# Shaping a minibinder for a bacterial CoA-binding domain

The surface we are looking at belongs to a bacterial CoA-binding domain-containing protein. It is a patch of loops and helices, with hydrophobic side chains in the middle and positive charges at either end. Over it lie two helices of a 70-residue minibinder.

Here is the target: MNVSDSEIKSLLQSYKSITVYGLSHDPSKPSHYVPVFIREKGWNVLGTYPKEHNVGSFPIFKNLNEIPKEDRKFIDVFRSSDKIPEVVDEIIALGGTEVLWLQLGISHPEAEKKAEDAGIKVVSNRCLIIEYNRFF

And here is the starting binder: NLQEKVDKFEELLRQKQAVAAKHRERRRQAGGRMSEEERADARYVRLQIRELRRLIREYRRLIREEEAAQ

In silico complex, binder last:
């Protein structure tokens, strides 16, 4: 799937809040330093992590349903590709998500199509740091 | 301008190459044992390096085309 440069640039200009699915408190991990980069660009950054409480510099919640809809319109995912179907099912069931971003190395064509069929814009296999630096 | 993009991506590439080198050193010190998370982190950085190299090549090609069109 070829996502156009103008579409990606537009998505990065249209939102001010992002929820990071799988946000880590460990600064050495991409699931931490990518969210830090985005927060430095002025975004409101929240996260979920299923095994840990919020103990870092981000508001981290155990479940997506704890995050207000206005703050989870744009969801950025750091989960292995085999977990994406259940993430998509959860997002569709909760409603309110407009953008699903699967980080570099993460893709699942069937789950991506399911999200697209539900009206969610999907970007996959892209690093937010790299894409941001391409356009800004 | 395109050259500013190349300079930015080359610096980011150097930073990611340094991170990858740290991952290789940690693996060596651990006798080759890495957790699934550590392997995923290392893979992510390798993918970043690959994508940055692709973009630098593309931007350098565009610069050459602009110079040839003058």
């Amino acid at each position: 799937m070829n996502v156009s440069d103008s579409e990606i640039k537009s998505l990065l200009q249209s939102y001010k809040s992002i929820t990071v699915y799988g946000l880590s408190h460990d600064p050495s991990k991409p699931s931490h330093y990518v969210p830090v980069f985005i927060r430095e660009k002025g975004w409101n950054v929240l996260g979920t992590y299923p095994k840990e409480h919020n103990v870092g510099s981000f508001p981290i919640f155990k479940n997506l349903n704890e995050i207000p809809k206005e703050d989870r319109k744009f969801i950025d995912v750091f989960r292995s590709s085999d977990k994406i179907p259940e993430v998509v099912d959860e997002i569709i069931a909760l409603g309110g998500t407009e953008v699903l971003w699967l980080q570099l190395g993460i893709s699942h064509p069937e789950a991506e199509k399911k999200a697209e069929d539900a009206g969610i814009k999907v970007v996959s296999n892209r690093c937010l740091i790299i894409e941001y630096n391409r356009f800004f | 301008n395109l050259q500013e993009k190349v300079d930015k991506f080359e610096e980011l590439l150097r930073q990611k190459q340094a991170v990858a080198a740290k991952h290789r050193e940690r693996r060596r010190q651990a006798g080759g044992r890495m957790s699934e998370e550590e392997r995923a982190d290392a893979r992510y950085v390798r993918l970043q390096i690959r994508e940055l190299r692709r973009l630098i090549r593309e931007y350098r090609r565009l610069i050459r085309e602009e110079e040839a069109a003058q």

Every structure here is computed, and every change in binding reflects a model's assessment of the interface rather than a measurement.

At the outset, the binder's first helix brings K5, K8 and F9 to target N133 and R134. On its second helix, E37 and D41 pair with target K29, while Y44 rests among target P30, F78, L104 and C127. Binder L47, Q48, E51, L52 and L55 continue along target L104, I130 and R134.

We compare each candidate with the parent sequence, the best design so far. Only an improvement replaces it, and all mutations are in the binder.

## 1. R43→K and L47→Y

Computationally, the binder carrying R43→K and L47→Y binds far less favorably than the parent sequence. In the parent, R43 only grazes target G105, while L47 lies against target L104. The candidate has no reliable placement. Lysine keeps the charge, so I suspect the bulky tyrosine, although this pair cannot prove it.

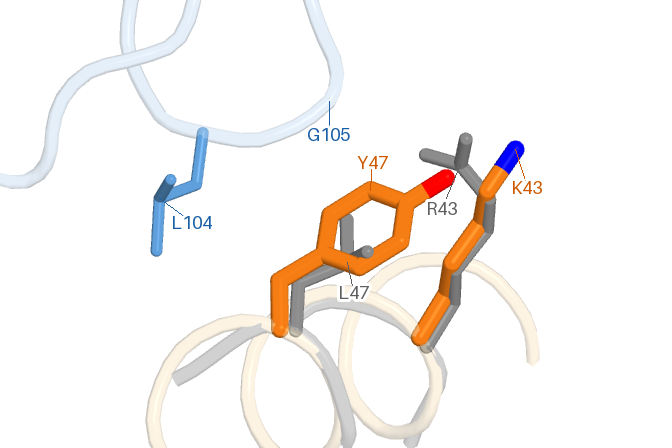
Binder L47→Y and R43→K beside target L104 and G105, with old side chains gray, new ones orange and target residues blue. Each close-up shows one of several predicted models, with close polar atoms joined by dashes; the text goes by what most predictions agree on, which may be fewer bonds.

## 2. Q48→I and Y59→M

The predicted effect of Q48→I with Y59→M on binding is unfavorable. Q48 reaches target L104 and I130, whereas isoleucine touches C127 instead, and binder Y44 loses its own contact with C127. Methionine gives up a faint touch on target R134. Isoleucine, branched close to the backbone, may be the wrong shape here.

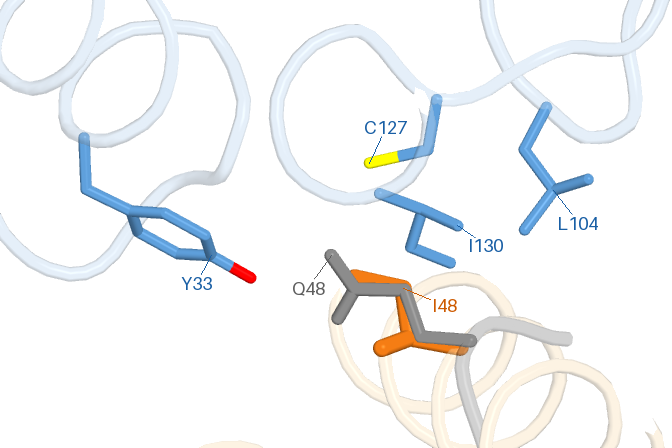
Binder Q48→I with target Y33, L104, C127 and I130.

## 3. E51→I and L55→N

In the E51→I, L55→N variant, the binder's modelled hold on the target is much weaker. E51 lies on target I130, and L55 on R134. Removing the glutamate might ease repulsion from target E131, yet no dependable pose emerges. Perhaps short, polar asparagine cannot cover the arginine's hydrocarbon stem as leucine does.

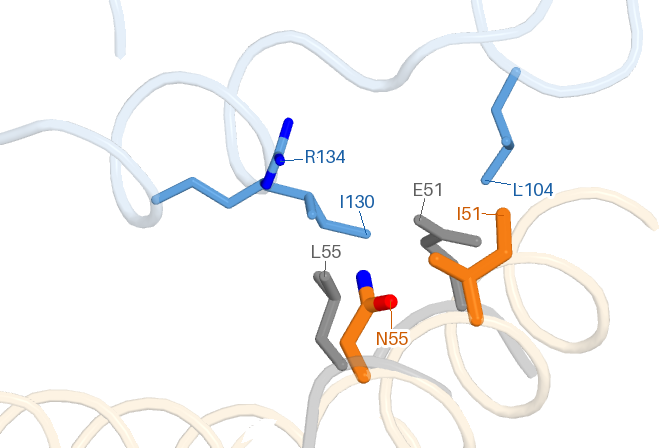
Binder L55→N and E51→I, laid onto the parent's pose, near target L104, I130 and R134.

## 4. D41→W and L47→Y

With D41→W and L47→Y, computed binding falls far below that of the parent sequence. Tryptophan cannot make the aspartate's salt bridge to target K29, and tyrosine again displaces the leucine beside target L104. The pose becomes uncertain, and either mutation could be responsible.

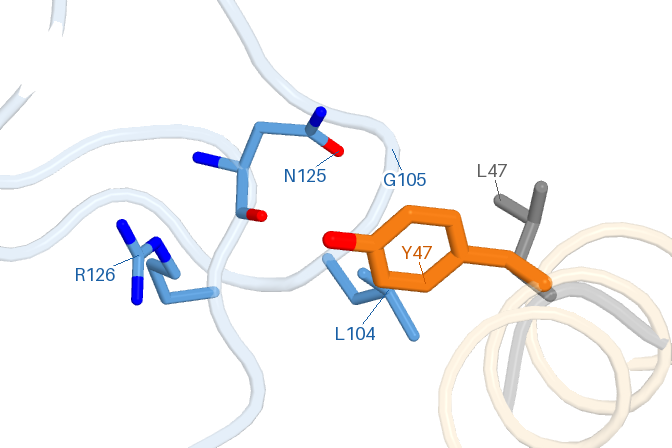
Binder L47→Y, laid onto the parent's pose, near target L104, G105, N125 and R126.

## 5. R43→S and Q48→E

For R43→S with Q48→E, the predicted effect on binding is essentially nil. Serine loses the arginine's marginal touch on target G105. Glutamate, shaped much like glutamine, stays against target L104 and I130 and adds a hydrogen bond to Y33. Binder K8 also bonds to the backbone of target F136. New hydrogen bonds need not bring a net gain, and we keep the parent.

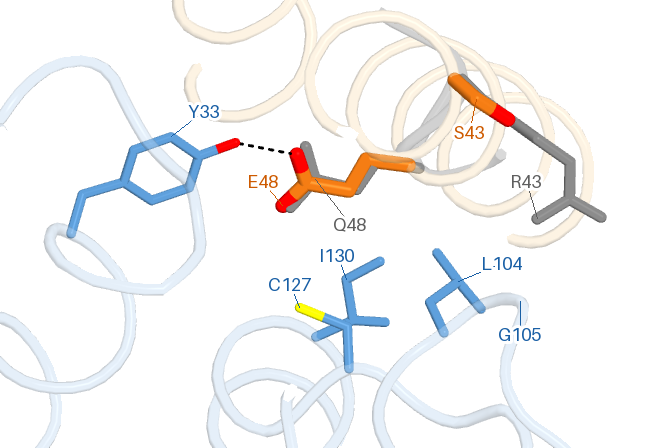
Binder Q48→E and R43→S with target Y33, L104, G105, C127 and I130.

## 6. K5→L and F9→L

The K5→L, F9→L variant has a far weaker grip in the model. K5 donates a hydrogen bond to the backbone of target R134, and F9 leans on N133 and R134. Leucine's side chain offers neither a donor nor a broad ring, which may be why this candidate finds no convincing pose.

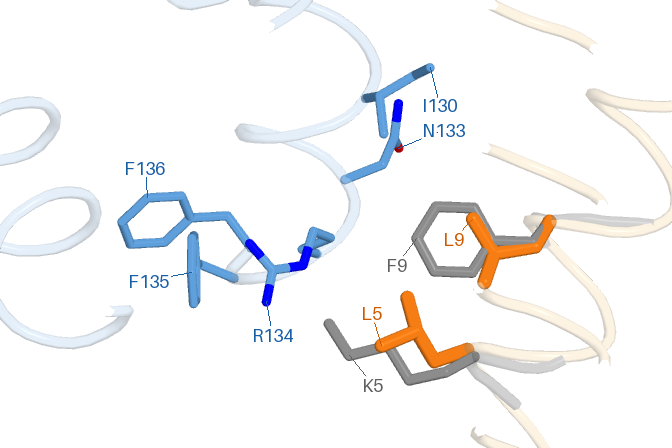
Binder K5→L and F9→L, laid onto the parent's pose, near target I130, N133, R134, F135 and F136.

## 7. K5→R and E37→D

Computationally, the binder carrying K5→R and E37→D compares unfavorably with the parent sequence. Arginine extends the lysine's backbone hydrogen bonding from target R134 to N133 and F135, and aspartate preserves the salt bridge to target K29. The interface looks richer, so the contacts do not explain the decline.

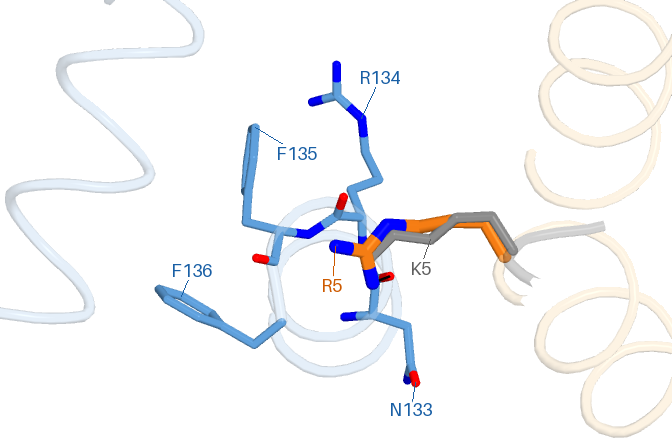
Binder K5→R with target N133, R134, F135 and F136.

## 8. E4→V and K5→H

Together, E4→V and K5→H have an unfavorable effect on predicted binding. Position 4 makes no lasting contact with either side chain. Histidine loses the lysine's bond to target R134 and merely brushes target E40, with the binder now sitting differently. That suggests K5 helps to set the pose.

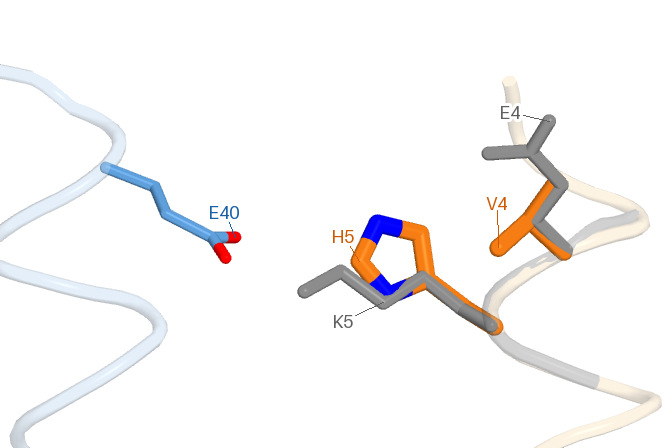
Binder K5→H and E4→V near target E40, with the old binder laid onto the new pose.

## 9. E38→D and Q48→L

In the E38→D, Q48→L variant, the predicted hold on the target is stronger. Where E38 has no steady partner, aspartate forms a salt bridge with target K29. Leucine keeps the glutamine's contacts with target L104 and I130 and adds C127, a good match for this hydrophobic patch. Binder K16 also settles against target Y33. We cannot divide the credit, and both mutations enter the new parent sequence.

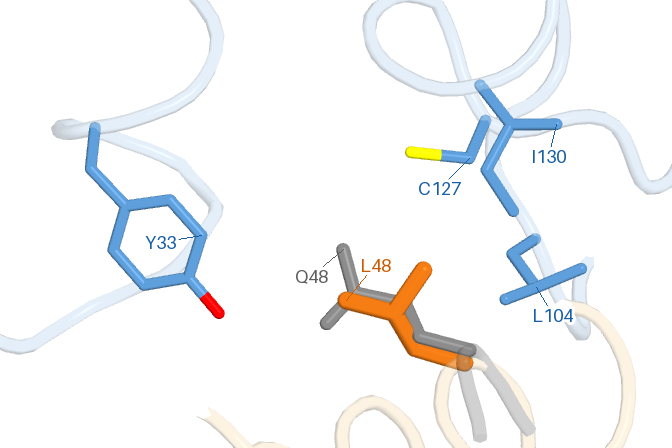
Binder Q48→L with target Y33, L104, C127 and I130.

## 10. L48→R and L55→F

The binder carrying L48→R and L55→F is computed to bind far worse than its new parent, and its placement is unreliable. Arginine brings a long, charged side chain to where leucine meets target L104, C127 and I130, a plausible mismatch. Phenylalanine may also fit poorly against target R134.

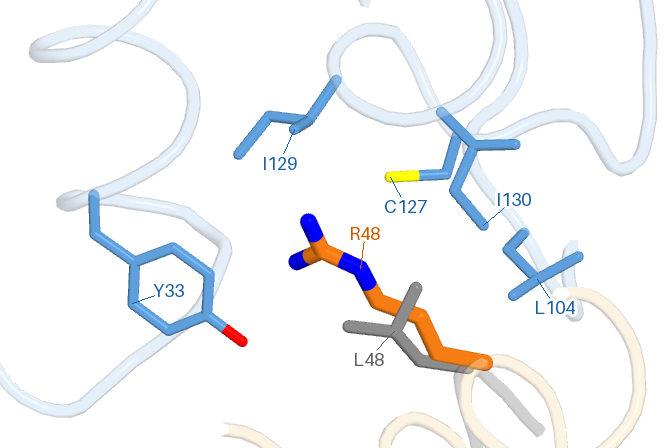
Binder L48→R with target Y33, L104, C127, I129 and I130.

## 11. R43→Y and L47→Y

The modelled effect of R43→Y with L47→Y is strongly unfavorable. In this parent, R43 hydrogen-bonds to the backbone of target G105; tyrosine just rests there. Y47 touches G105 as well as L104, so there is no obvious loss of packing. Still, L47→Y has now accompanied large drops with three different partners, which suggests the ring is unwelcome.

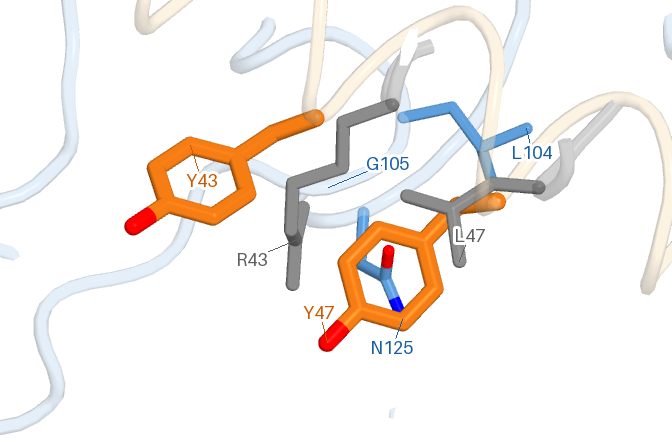
Binder L47→Y and R43→Y with target L104, G105 and N125.

## 12. K16→M and D38→E

With K16→M and D38→E, the binder's computed hold is firmer. Methionine takes over the lysine's contact with target Y33, while restoring E38 gives up a salt bridge to target K29. My inference is that an uncharged, flexible side chain suits the tyrosine ring, and that this bridge is dispensable. This candidate becomes the parent sequence.

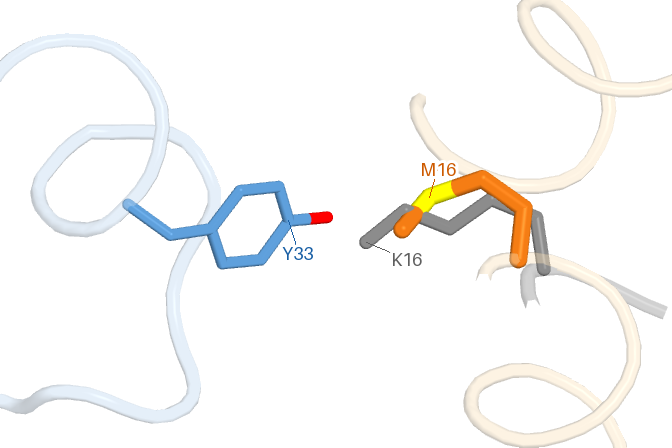
Binder K16→M beside target Y33.

## 13. E37→A and L47→K

Computationally, the binder carrying E37→A and L47→K binds less well than the parent. Alanine loses the salt bridge to target K29 and scarcely reaches it. Lysine still lies on target L104 and also touches G105, but it puts a charge beside a hydrophobic residue. Both changes could cost something.

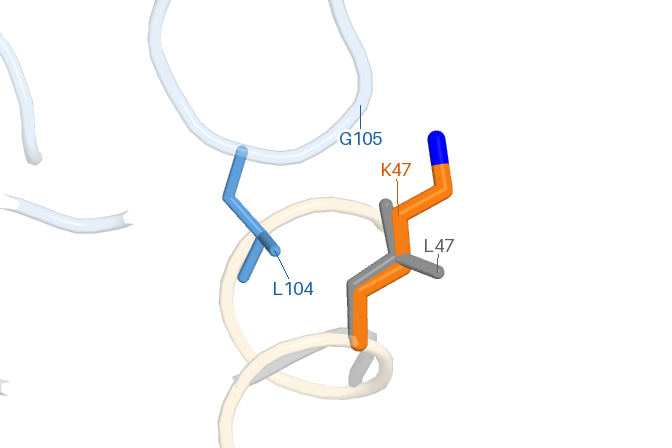
Binder L47→K with target L104 and G105.

## 14. K5→A and L52→Y

For K5→A with L52→Y, the predicted effect on binding is a large loss. Alanine removes the lysine's packing and hydrogen bond at target R134, and tyrosine may crowd the spot where L52 meets target I130. With no trustworthy pose, these remain guesses.

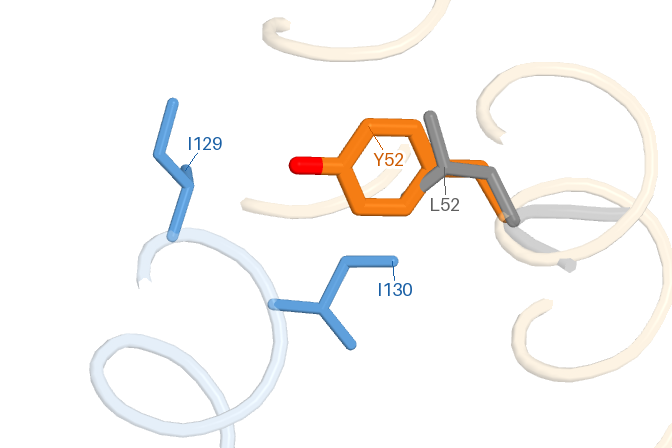
Binder L52→Y with target I129 and I130.

## 15. K5→Y and D41→Q

In the K5→Y, D41→Q variant, the modelled hold is much weaker, and the binder's position is uncertain. The parent uses these residues to engage target R134 and K29, at opposite ends of the site. Glutamine cannot form a salt bridge, and tyrosine poorly mimics a flexible lysine, so both attachments may suffer.

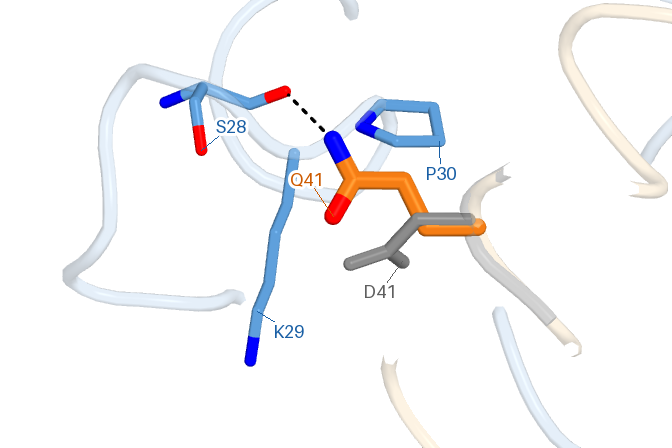
Binder D41→Q with target S28, K29 and P30.

## 16. K22→V and L48→Q

The binder carrying K22→V and L48→Q compares favorably with the parent in computed binding. The restored glutamine keeps target L104 and C127, lets go of I130, and both packs against and hydrogen-bonds to Y33.

Position 22 has no steady target contact before or after, yet its helix engages further. Binder H23 bonds to the backbone of target S28, binder R26 pairs with target D26, and binder L12 meets target I129. Valine might act indirectly, but we cannot separate it from the glutamine. Both go into the new parent sequence.

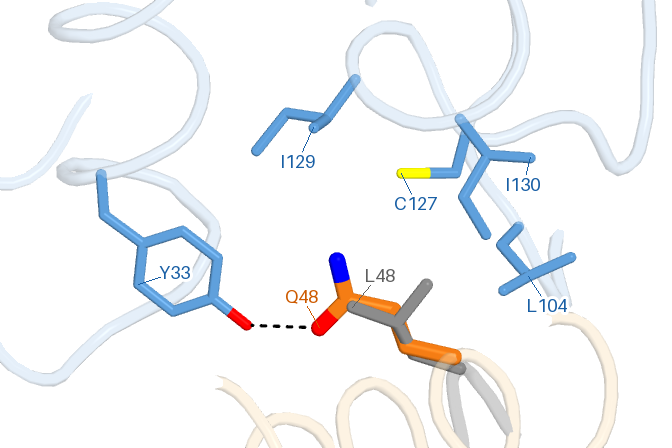
Binder L48→Q with target Y33, L104, C127, I129 and I130.

## 17. K8→R and M16→F

K8→R with M16→F has no clear effect on predicted binding. Phenylalanine keeps the methionine's contact with target Y33 and reaches I129, while arginine only skims target N133, where lysine rests. A gain may offset a loss, or neither may matter. The parent stays.

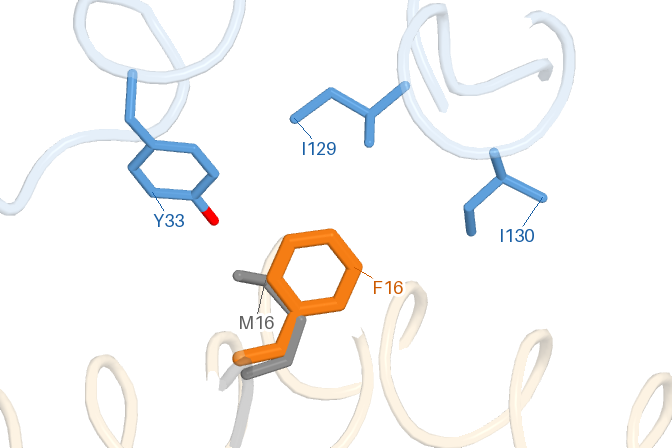
Binder M16→F with target Y33, I129 and I130.

## 18. R26→K and D41→W

In the R26→K, D41→W variant, the computed hold is weaker. Lysine preserves the arginine's bonds to target D26 and S28. Tryptophan still lies against target K29 and P30, but without the salt bridge, making that missing charge the likelier cause.

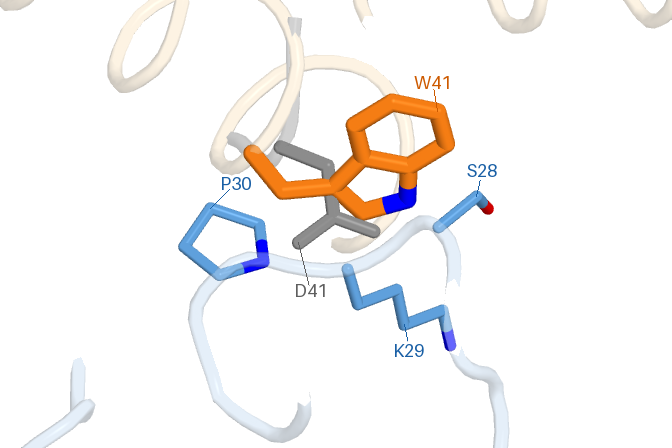
Binder D41→W with target S28, K29 and P30.

## What this surface asks of a binder

Candidate 16 is the best overall, with a confidently modelled interface and far better predicted binding than the start. Positions 38 and 48 have returned to their original residues, leaving only K16→M and K22→V.

Here is its sequence: NLQEKVDKFEELLRQMQAVAAVHRERRRQAGGRMSEEERADARYVRLQIRELRRLIREYRRLIREEEAAQ

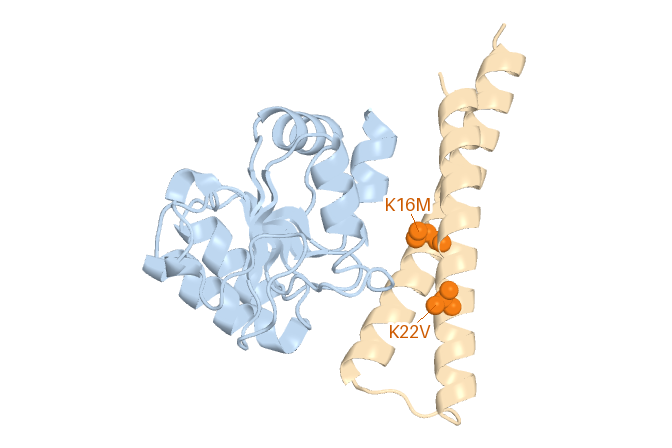
The final complex, with the target pale blue, the binder pale orange and side chains that differ from the start as orange spheres.

Since mutations come in pairs, advice on single positions is inference. In the middle, the predictions favor moderate bulk: binder L47 on target L104, L52 on I130 and L55 on R134. Binder Y44, never varied, packs among target P30, F78, L104 and C127 and hydrogen-bonds to Q103. Position 48 accepts glutamine, glutamate or leucine, with glutamine bonding to target Y33 in the best design. Binder position 16 appears to suit an uncharged partner for that same ring.

Around the edges, the predictions favor acidic E37 and D41 facing target K29, a positive charge at binder position 26 facing target D26, and K5 and F9 beside target N133 and R134. They discourage replacing K5, neutralizing those acids, putting arginine at 48, and swapping the leucines at 47, 52 or 55 for aromatic rings.